# Reading a nanobody interface against a HicA family toxin

The target is a HicA family toxin from a bacterial type II toxin-antitoxin system. Its binding site here combines strands carrying exposed aromatic side chains with loops and a helix rich in positive charge. All structures and outcomes below are model predictions, so experiments could tell a different story.

Target sequence: MASRKRKDVETALQRKGFVQTDGDHHYYAYHELGSNKKTAIFTKTSHSGSDLDDFLLARMAKQCRLNKRDFMSLIDCPLDQESYERKVLPPKSSP

Starting nanobody: EVQLVESGGGLVQAGGSLRLSCVASGIEDFNGAHAWYRQPPGNERDWVATIWDSDTYYADSVKGRFTVSRDNAKNTLYLQMNSLEPEDTATYYCWDEDNKIWGQGTLVTVSS

Computed backbone of the complex, before any changes:
Amino acid sequence: MASRKRKDVETALQRKGFVQTDGDHHYYAYHELGSNKKTAIFTKTSHSGSDLDDFLLARMAKQCRLNKRDFMSLIDCPLDQESYERKVLPPKSSP
Amino acid sequence: EVQLVESGGGLVQAGGSLRLSCVASGIEDFNGAHAWYRQPPGNERDWVATIWDSDTYYADSVKGRFTVSRDNAKNTLYLQMNSLEPEDTATYYCWDEDNKIWGQGTLVTVSS
Repeated sequence: MASRKRKDVETALQRKGFVQTDGDHHYYAYHELGSNKKTAIFTKTSHSGSDLDDFLLARMAKQCRLNKRDFMSLIDCPLDQESYERKVLPPKSSP
Repeated sequence: EVQLVESGGGLVQAGGSLRLSCVASGIEDFNGAHAWYRQPPGNERDWVATIWDSDTYYADSVKGRFTVSRDNAKNTLYLQMNSLEPEDTATYYCWDEDNKIWGQGTLVTVSS
């Protein structure tokens, strides 16, 4: 059973291209590398608690279009923003 | 097999409203992530809105004017578009994230 500090996860997300959206919830929207365009990928944290337990981390992973292992790699490193974007957004010049 | 069919597009005056529908067939659980995208003439497909569980998310250009919703009993995704502008002219597509499937699109033309 793994947990992480909410603030640490939020900081890590912001380092990987997620931007906190306006509002009173802790919503984070992924913005494309280079263009900085907002995408369909969002995740959120609650106002309650300082820790994110295994269930909450798994839910955030799904919201980020990742399995739990890859999400933890995104948060803890080494999955960088470029590699993340390649995993979750389709390649462009597809025939 | 899952299929998505959009409808409700057409010609509308600026300031007007339209409601788009996307009917899914061959799906047992319509609770996954669903989205609307649009492709303006000569441009790339852009994200418009997403619904996941009870949460909705919108691109900045449509926030406050468009509302995404769904009716799970009818396997239908909706996009209510109000205060339409000529810049909203595009072919609108629905997207099923779980199955990675696009609909065929419905054209919306907003005249000035």

Numbering runs sequentially along each chain, without following an antibody scheme. At the start, the nanobody's framework Trp47 lies across target Lys38, Thr39, Ala40 and Phe42, while framework Asp46 and Asp60 pair with target Lys37 and Lys38. In CDR2, Trp52 rests against target Lys62 and Gln63, Asp55 pairs with Lys44, and Tyr57 meets Tyr27 and Phe42. CDR3 contributes Glu97, opposite target Arg65.

Every substitution is in the nanobody. Each mutant is built from the running best and compared with it, beginning with the starting design.

## 1. A33Y, T50G and Y57L

This mutant is a much poorer predicted binder. Beforehand, Ala33 in CDR1 and Thr50 in CDR2 only graze target Arg65 and Ala40, respectively, while Tyr57 leans on target Tyr27 and Phe42. The mutant cannot be placed reliably, so there are no new contacts to read. Crowding at 33 or a gap at 50 is plausible, but no single substitution can be blamed.

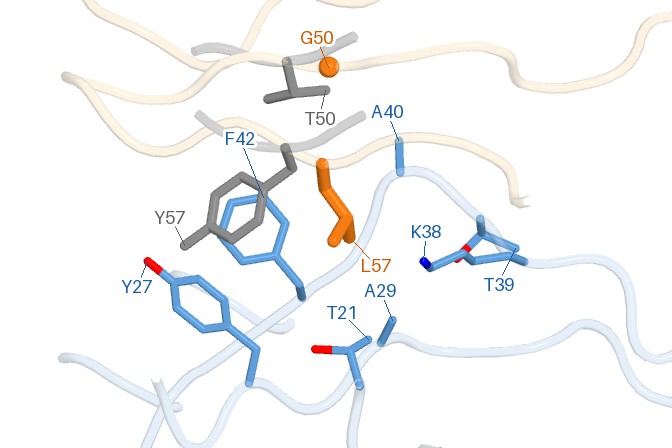
Y57L and T50G near target Tyr27, Ala40 and Phe42, with old side chains gray, new ones orange and target residues blue. These views use one predicted model apiece and draw its polar contacts as dashes; the discussion ignores those that don't recur across predictions.

## 2. D55G, Y58D and E97N

Together these substitutions are predicted to diminish binding sharply. Asp55 and Glu97 had formed salt bridges with target Lys44 and Arg65, and Tyr58 had brushed target Lys38. No dependable arrangement emerges for the mutant. Removing acids that face a basic surface is a likely cost, although the effect of Y58D cannot be separated out.

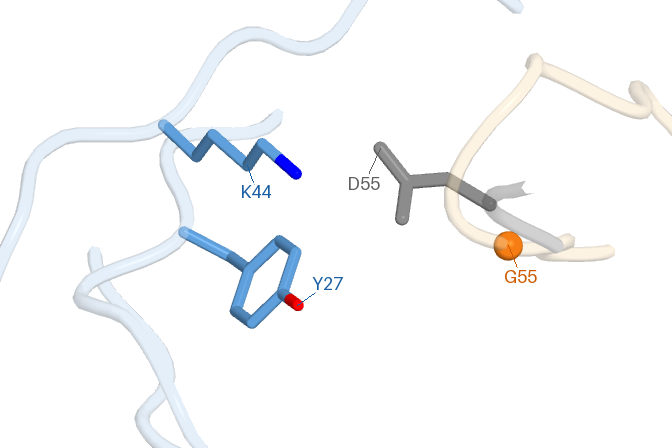
D55G beside target Tyr27 and Lys44.

## 3. D55L, Y57T and E97D

Predicted binding is essentially unchanged, and the starting design remains the running best. Leu55 gives up the salt bridge to target Lys44 but settles against Tyr27 and Phe42. Thr57 keeps only Phe42, and Asp97 still pairs with Arg65.

Elsewhere, nanobody Tyr37 and Arg45 pick up the target's tail at Pro90, Lys92 and Ser94. Gains and losses may simply cancel, so this does not show that each substitution is harmless.

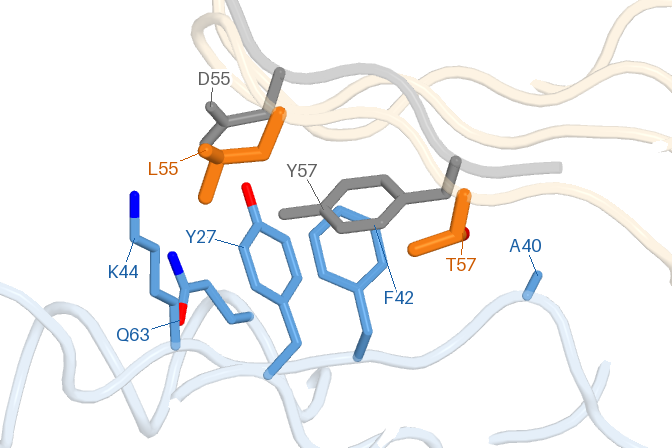
D55L and Y57T near target Tyr27, Phe42 and Lys44.

## 4. G32N, A33V and Y57L

This combination is predicted to boost binding and becomes the running best. In CDR1, Asn32 lightly touches target Lys62 where glycine had no lasting partner, and Val33 loses alanine's faint contact with Arg65. Leu57 trades target Tyr27 for Lys38 while keeping Phe42, a reasonable home for leucine between a lysine's hydrocarbon stem and an aromatic ring.

Nanobody Thr50 now hydrogen bonds to the backbone of target Ala40, and Tyr37 and Arg45 bond to target Arg65 and Lys92. The credit belongs to the set, though it shows that Y57L, also present in mutant 1, can be accommodated.

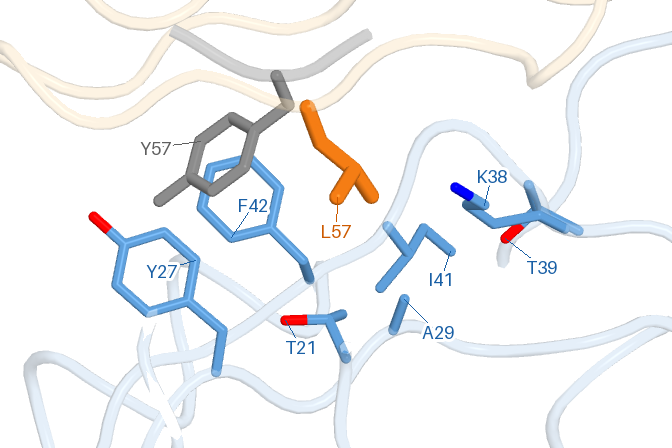
Y57L among target Tyr27, Lys38 and Phe42.

## 5. D29I, T50N and W95P

These substitutions are computed to be strongly unfavorable. In the running best, Asp29 in CDR1 pairs with target Lys62, Thr50 bonds to the Ala40 backbone and nestles against Phe42, and Trp95 in CDR3 meets Pro90. The mutant's placement is too uncertain to interpret. Any of these interactions could matter, and proline might also distort the base of CDR3.

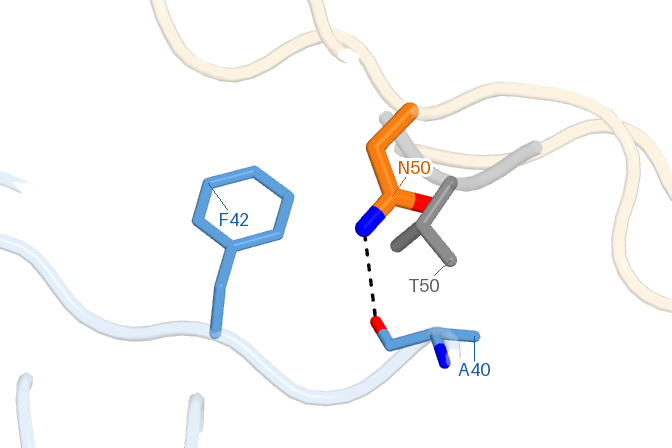
T50N next to target Ala40 and Phe42.

## 6. N31F, T50S and L57F

The result is a poorer predicted binder. Position 31 stays clear of the target with either side chain. Ser50 retains a hydroxyl, yet loses the hydrogen bond to target Ala40 and the contact with Phe42, suggesting that threonine's methyl helps hold it in place. Phe57 exchanges target Lys38 for Tyr27, resembling the original tyrosine. The bonds from nanobody Tyr37 and Arg45 also disappear, so the loss has several possible sources.

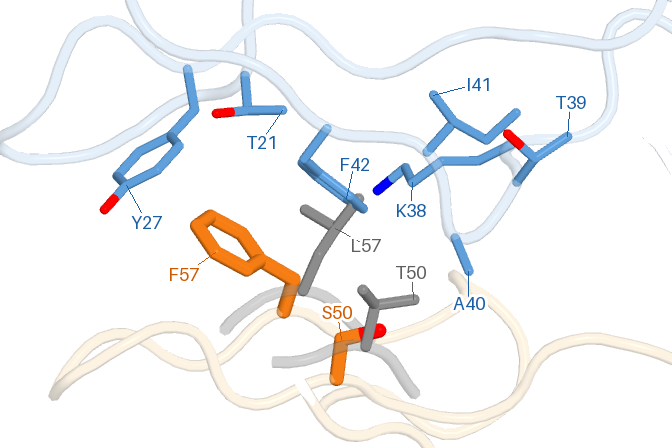
L57F and T50S near target Tyr27, Lys38, Ala40 and Phe42.

## 7. D55M

On its own, D55M is predicted to destabilize the complex. Asp55 had been hydrogen bonding to target Tyr27 and forming a salt bridge with Lys44. Methionine still lies against Tyr27 and Phe42 but makes neither polar interaction, and nanobody Tyr37 loses its bond to target Arg65. The carboxylate appears to add something that hydrophobic contact does not replace. Leucine's apparent tolerance in mutant 3 may reflect compensation by the other changes there.

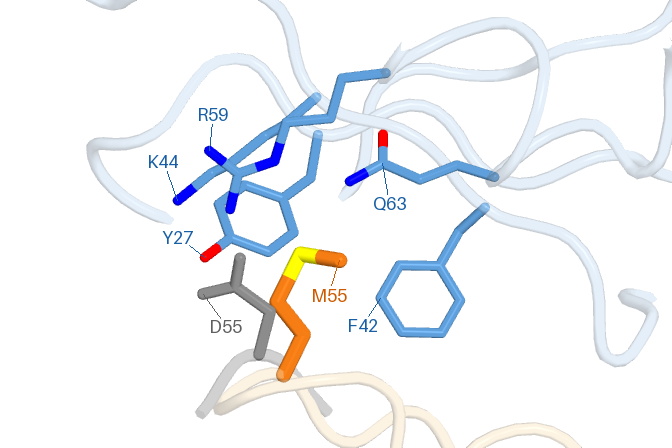
D55M beside target Tyr27, Phe42 and Lys44.

## 8. T56V

T56V is computed to be favorable, and it is carried forward. Threonine and valine have similar shapes, and both only skim target Phe42. The visible gain is at nanobody Trp52, which adds a hydrogen bond to the Phe42 backbone and contacts with target Thr43 and Lys44.

Meanwhile, nanobody Tyr37, Glu44 and Arg45 lose interactions with target Arg65 and Lys92, so these seem dispensable. Valine may act indirectly by helping CDR2 sit against the target's strand.

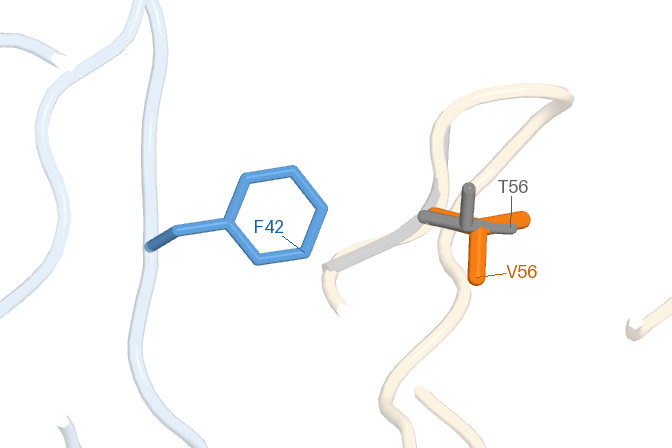
T56V near target Phe42.

## 9. E97D

Shortening this CDR3 acid is predicted to diminish binding. Asp97 touches target Arg65 and forms the salt bridge just as Glu97 does, while nanobody Leu57 loses contact with target Lys38. The local contacts do not explain the drop. Perhaps glutamate's extra methylene lets the pair form without pulling on the rest of the interface.

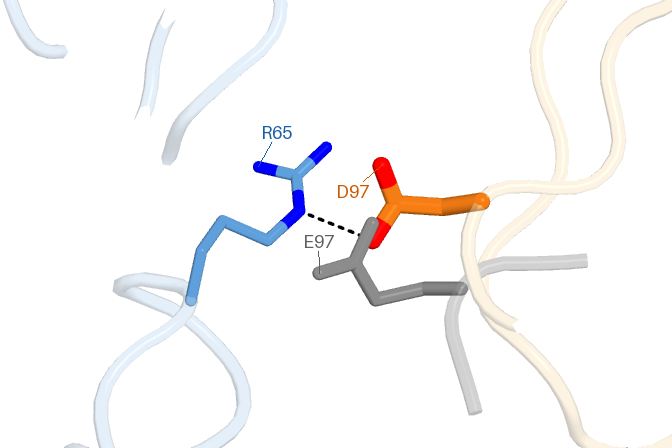
E97D opposite target Arg65.

## 10. W52I, L57M and E97D

This trio is computed to be unfavorable. Trp52 had spanned target Phe42, Thr43, Lys44 and Gln63. Isoleucine reaches only Phe42 and Gln63, and has no ring NH to bond to the backbone. Met57 turns from target Ala29 and Lys38 toward Thr21 and Tyr27, keeping Phe42, and Asp97 holds Arg65.

The nanobody also shifts on the target, and its Asp98 loses a salt bridge to target Lys62. Since E97D is already costly alone, the share due to W52I is uncertain.

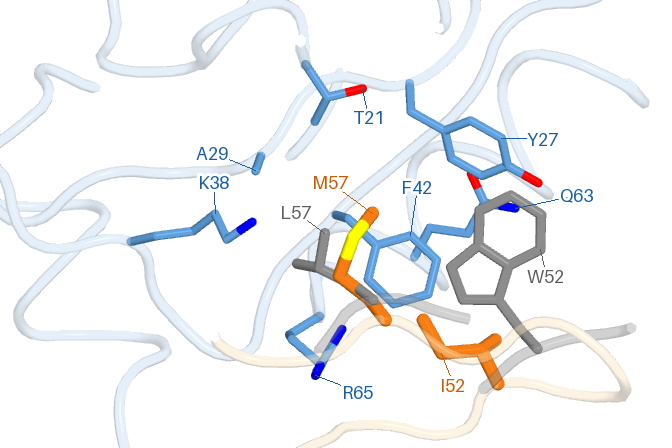
W52I and L57M near target Tyr27, Lys38, Phe42 and Gln63.

## 11. W52A, L57M and E97D

Here the substitutions are predicted to destabilize the complex severely. Ala52 hardly reaches target Phe42, Met57 retains only that ring, and Asp97 keeps Arg65. The nanobody again moves and loses its Asp98 salt bridge, and new contacts from its Trp95 and Trp102 to target Pro90 do not compensate.

This mutant differs from mutant 10 only at position 52. In this background, alanine therefore fares worse than isoleucine, probably because it fills less of the space tryptophan leaves.

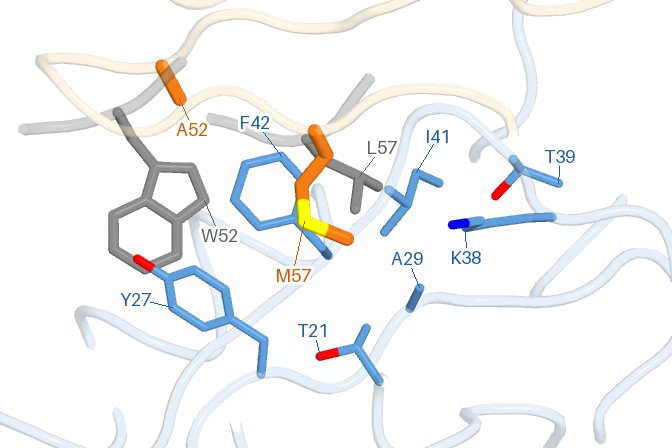
L57M and W52A near target Tyr27, Lys38 and Phe42.

## 12. W52A, V56T and E97D

This mutant is predicted to diminish binding. Ala52 contacts target Phe42 but lacks tryptophan's hydrogen bond and wider reach. Thr56 skims Phe42 as valine does, and Asp97 still pairs with Arg65. Nanobody Asp98 loses target Lys62, while contacts appear at target Pro90 and Lys92. The decline is milder than in mutant 11, so the cost of a mutant containing W52A depends on the neighboring CDR2 residues.

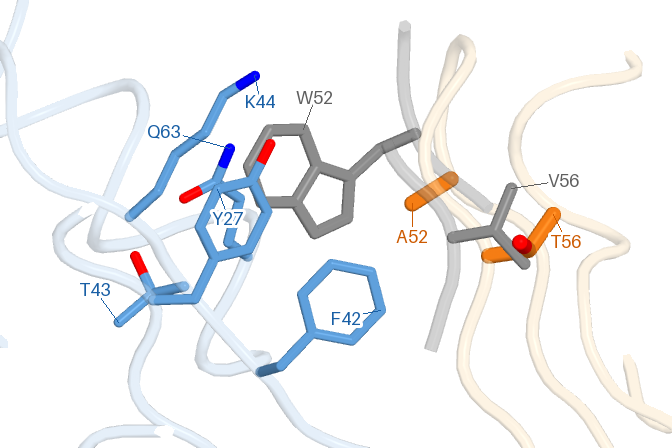
W52A and V56T near target Phe42, Thr43, Lys44 and Gln63.

## 13. L57M

L57M alone is computed to be roughly neutral, and Leu57 stays. Methionine keeps target Phe42 and trades Ala29 and Lys38 for Thr21. This patch seems to accept either aliphatic side chain, which suggests that L57M by itself is not the main problem in mutants 10 and 11.

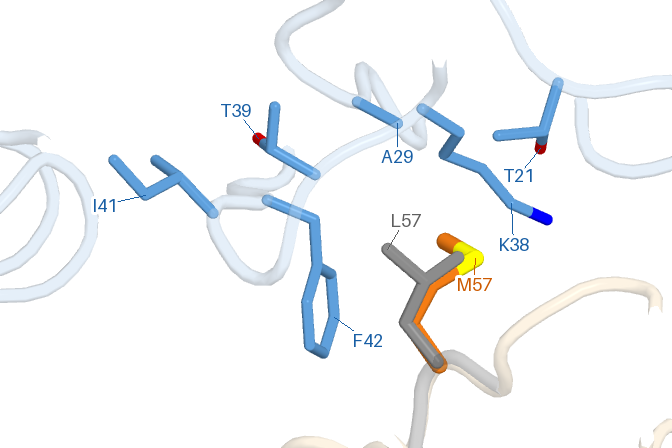
L57M among target Thr21, Ala29, Lys38 and Phe42.

## 14. E97W

With tryptophan at 97, the nanobody is a poorer predicted binder. The ring lies against target Arg65 but cannot form glutamate's salt bridge. Nanobody Asp53 and Asp98 also lose their pairings with target Arg59 and Lys62. Added contacts at target Pro90 and Ala40 apparently cannot make up for the lost charge pairs.

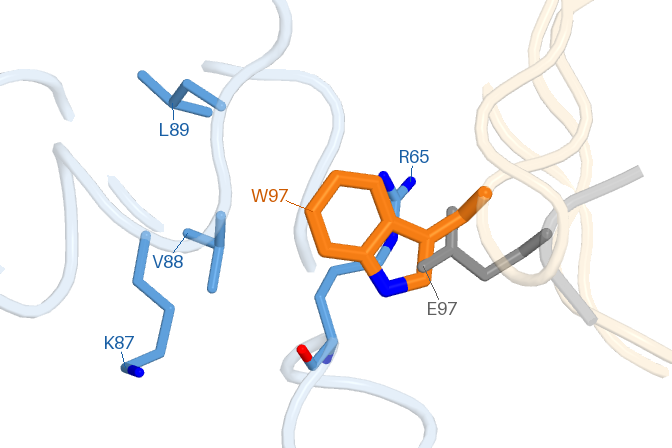
E97W near target Arg65, Lys87, Val88 and Leu89.

## 15. E28I

E28I is predicted to stabilize the complex and becomes the running best. Neither glutamate nor isoleucine at this CDR1 position has a persistent target contact, so the contacts offer no explanation. An effect on the loop's shape is possible, but that is conjecture.

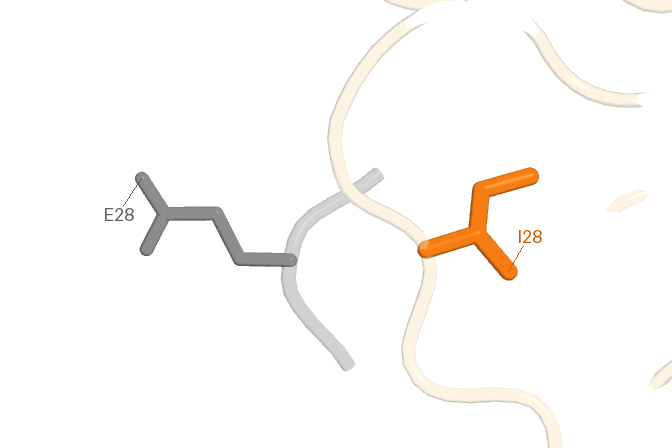
E28I with the old binder overlaid on the new pose, and no target residue close enough to be drawn.

## 16. T50I, D53V and E97Y

These substitutions are predicted to diminish binding drastically. Thr50 had bonded to the backbone of target Ala40, while Asp53 in CDR2 and Glu97 had paired with target Arg59 and Arg65. The replacements cannot reproduce those interactions, and no trustworthy complex emerges. Losing the polar anchors together is a plausible cause, with their individual shares unknown.

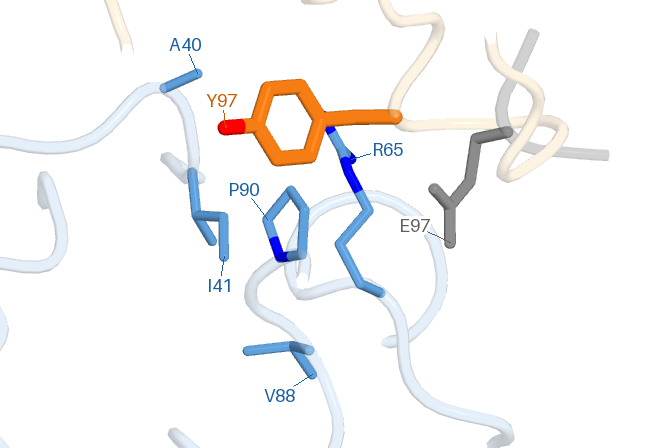
E97Y near target Ala40, Arg65 and Pro90.

## What this target wants from a binder

The overall best is mutant 15, a far better predicted binder than the start, with a confidently modelled interface. It carries E28I, G32N, A33V, T56V and Y57L.

Final nanobody: EVQLVESGGGLVQAGGSLRLSCVASGIIDFNNVHAWYRQPPGNERDWVATIWDSDVLYADSVKGRFTVSRDNAKNTLYLQMNSLEPEDTATYYCWDEDNKIWGQGTLVTVSS

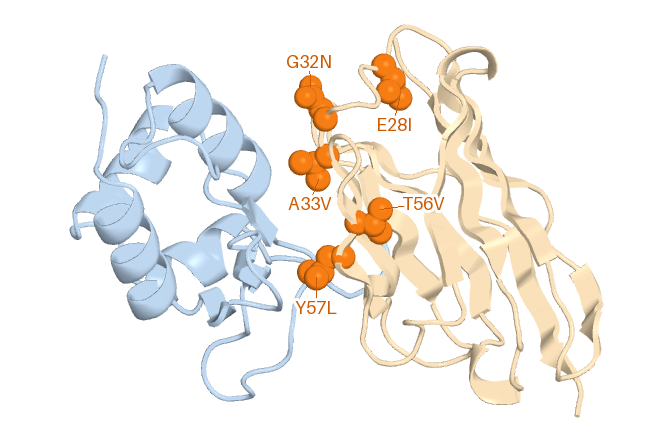
The whole final complex, with the target pale blue, the binder pale orange and side chains that differ from the start as orange spheres.

The predictions favor a snug CDR2 around target Phe42. Nanobody Trp52 supplies breadth and a hydrogen bond to the target backbone, and position 57 takes a medium-sized aliphatic residue, leucine or methionine. Thr50 bonds to the backbone of target Ala40. Every mutant replacing it fares worse, though always with other substitutions present. Framework Trp47 covers target Lys38 through Ala40 and is never varied.

Around that core, the predictions favor acids facing the target's positive charges, especially nanobody Asp55 at target Lys44 and Glu97 at Arg65, where length matters as well as charge. Nanobody Asp53 and Asp60 pair with target Arg59 and Lys38, and Asn32 hydrogen bonds to Arg59, although none is tested alone. Val56 and Ile28 each improve predicted binding with little or no direct contact.

The predictions argue against shrinking Trp52, shortening Glu97, or exchanging the acids at 55 and 97 for hydrophobic bulk. Extra contacts with the target's tail around Pro90 are no dependable substitute for the CDR2 core and its surrounding salt bridges.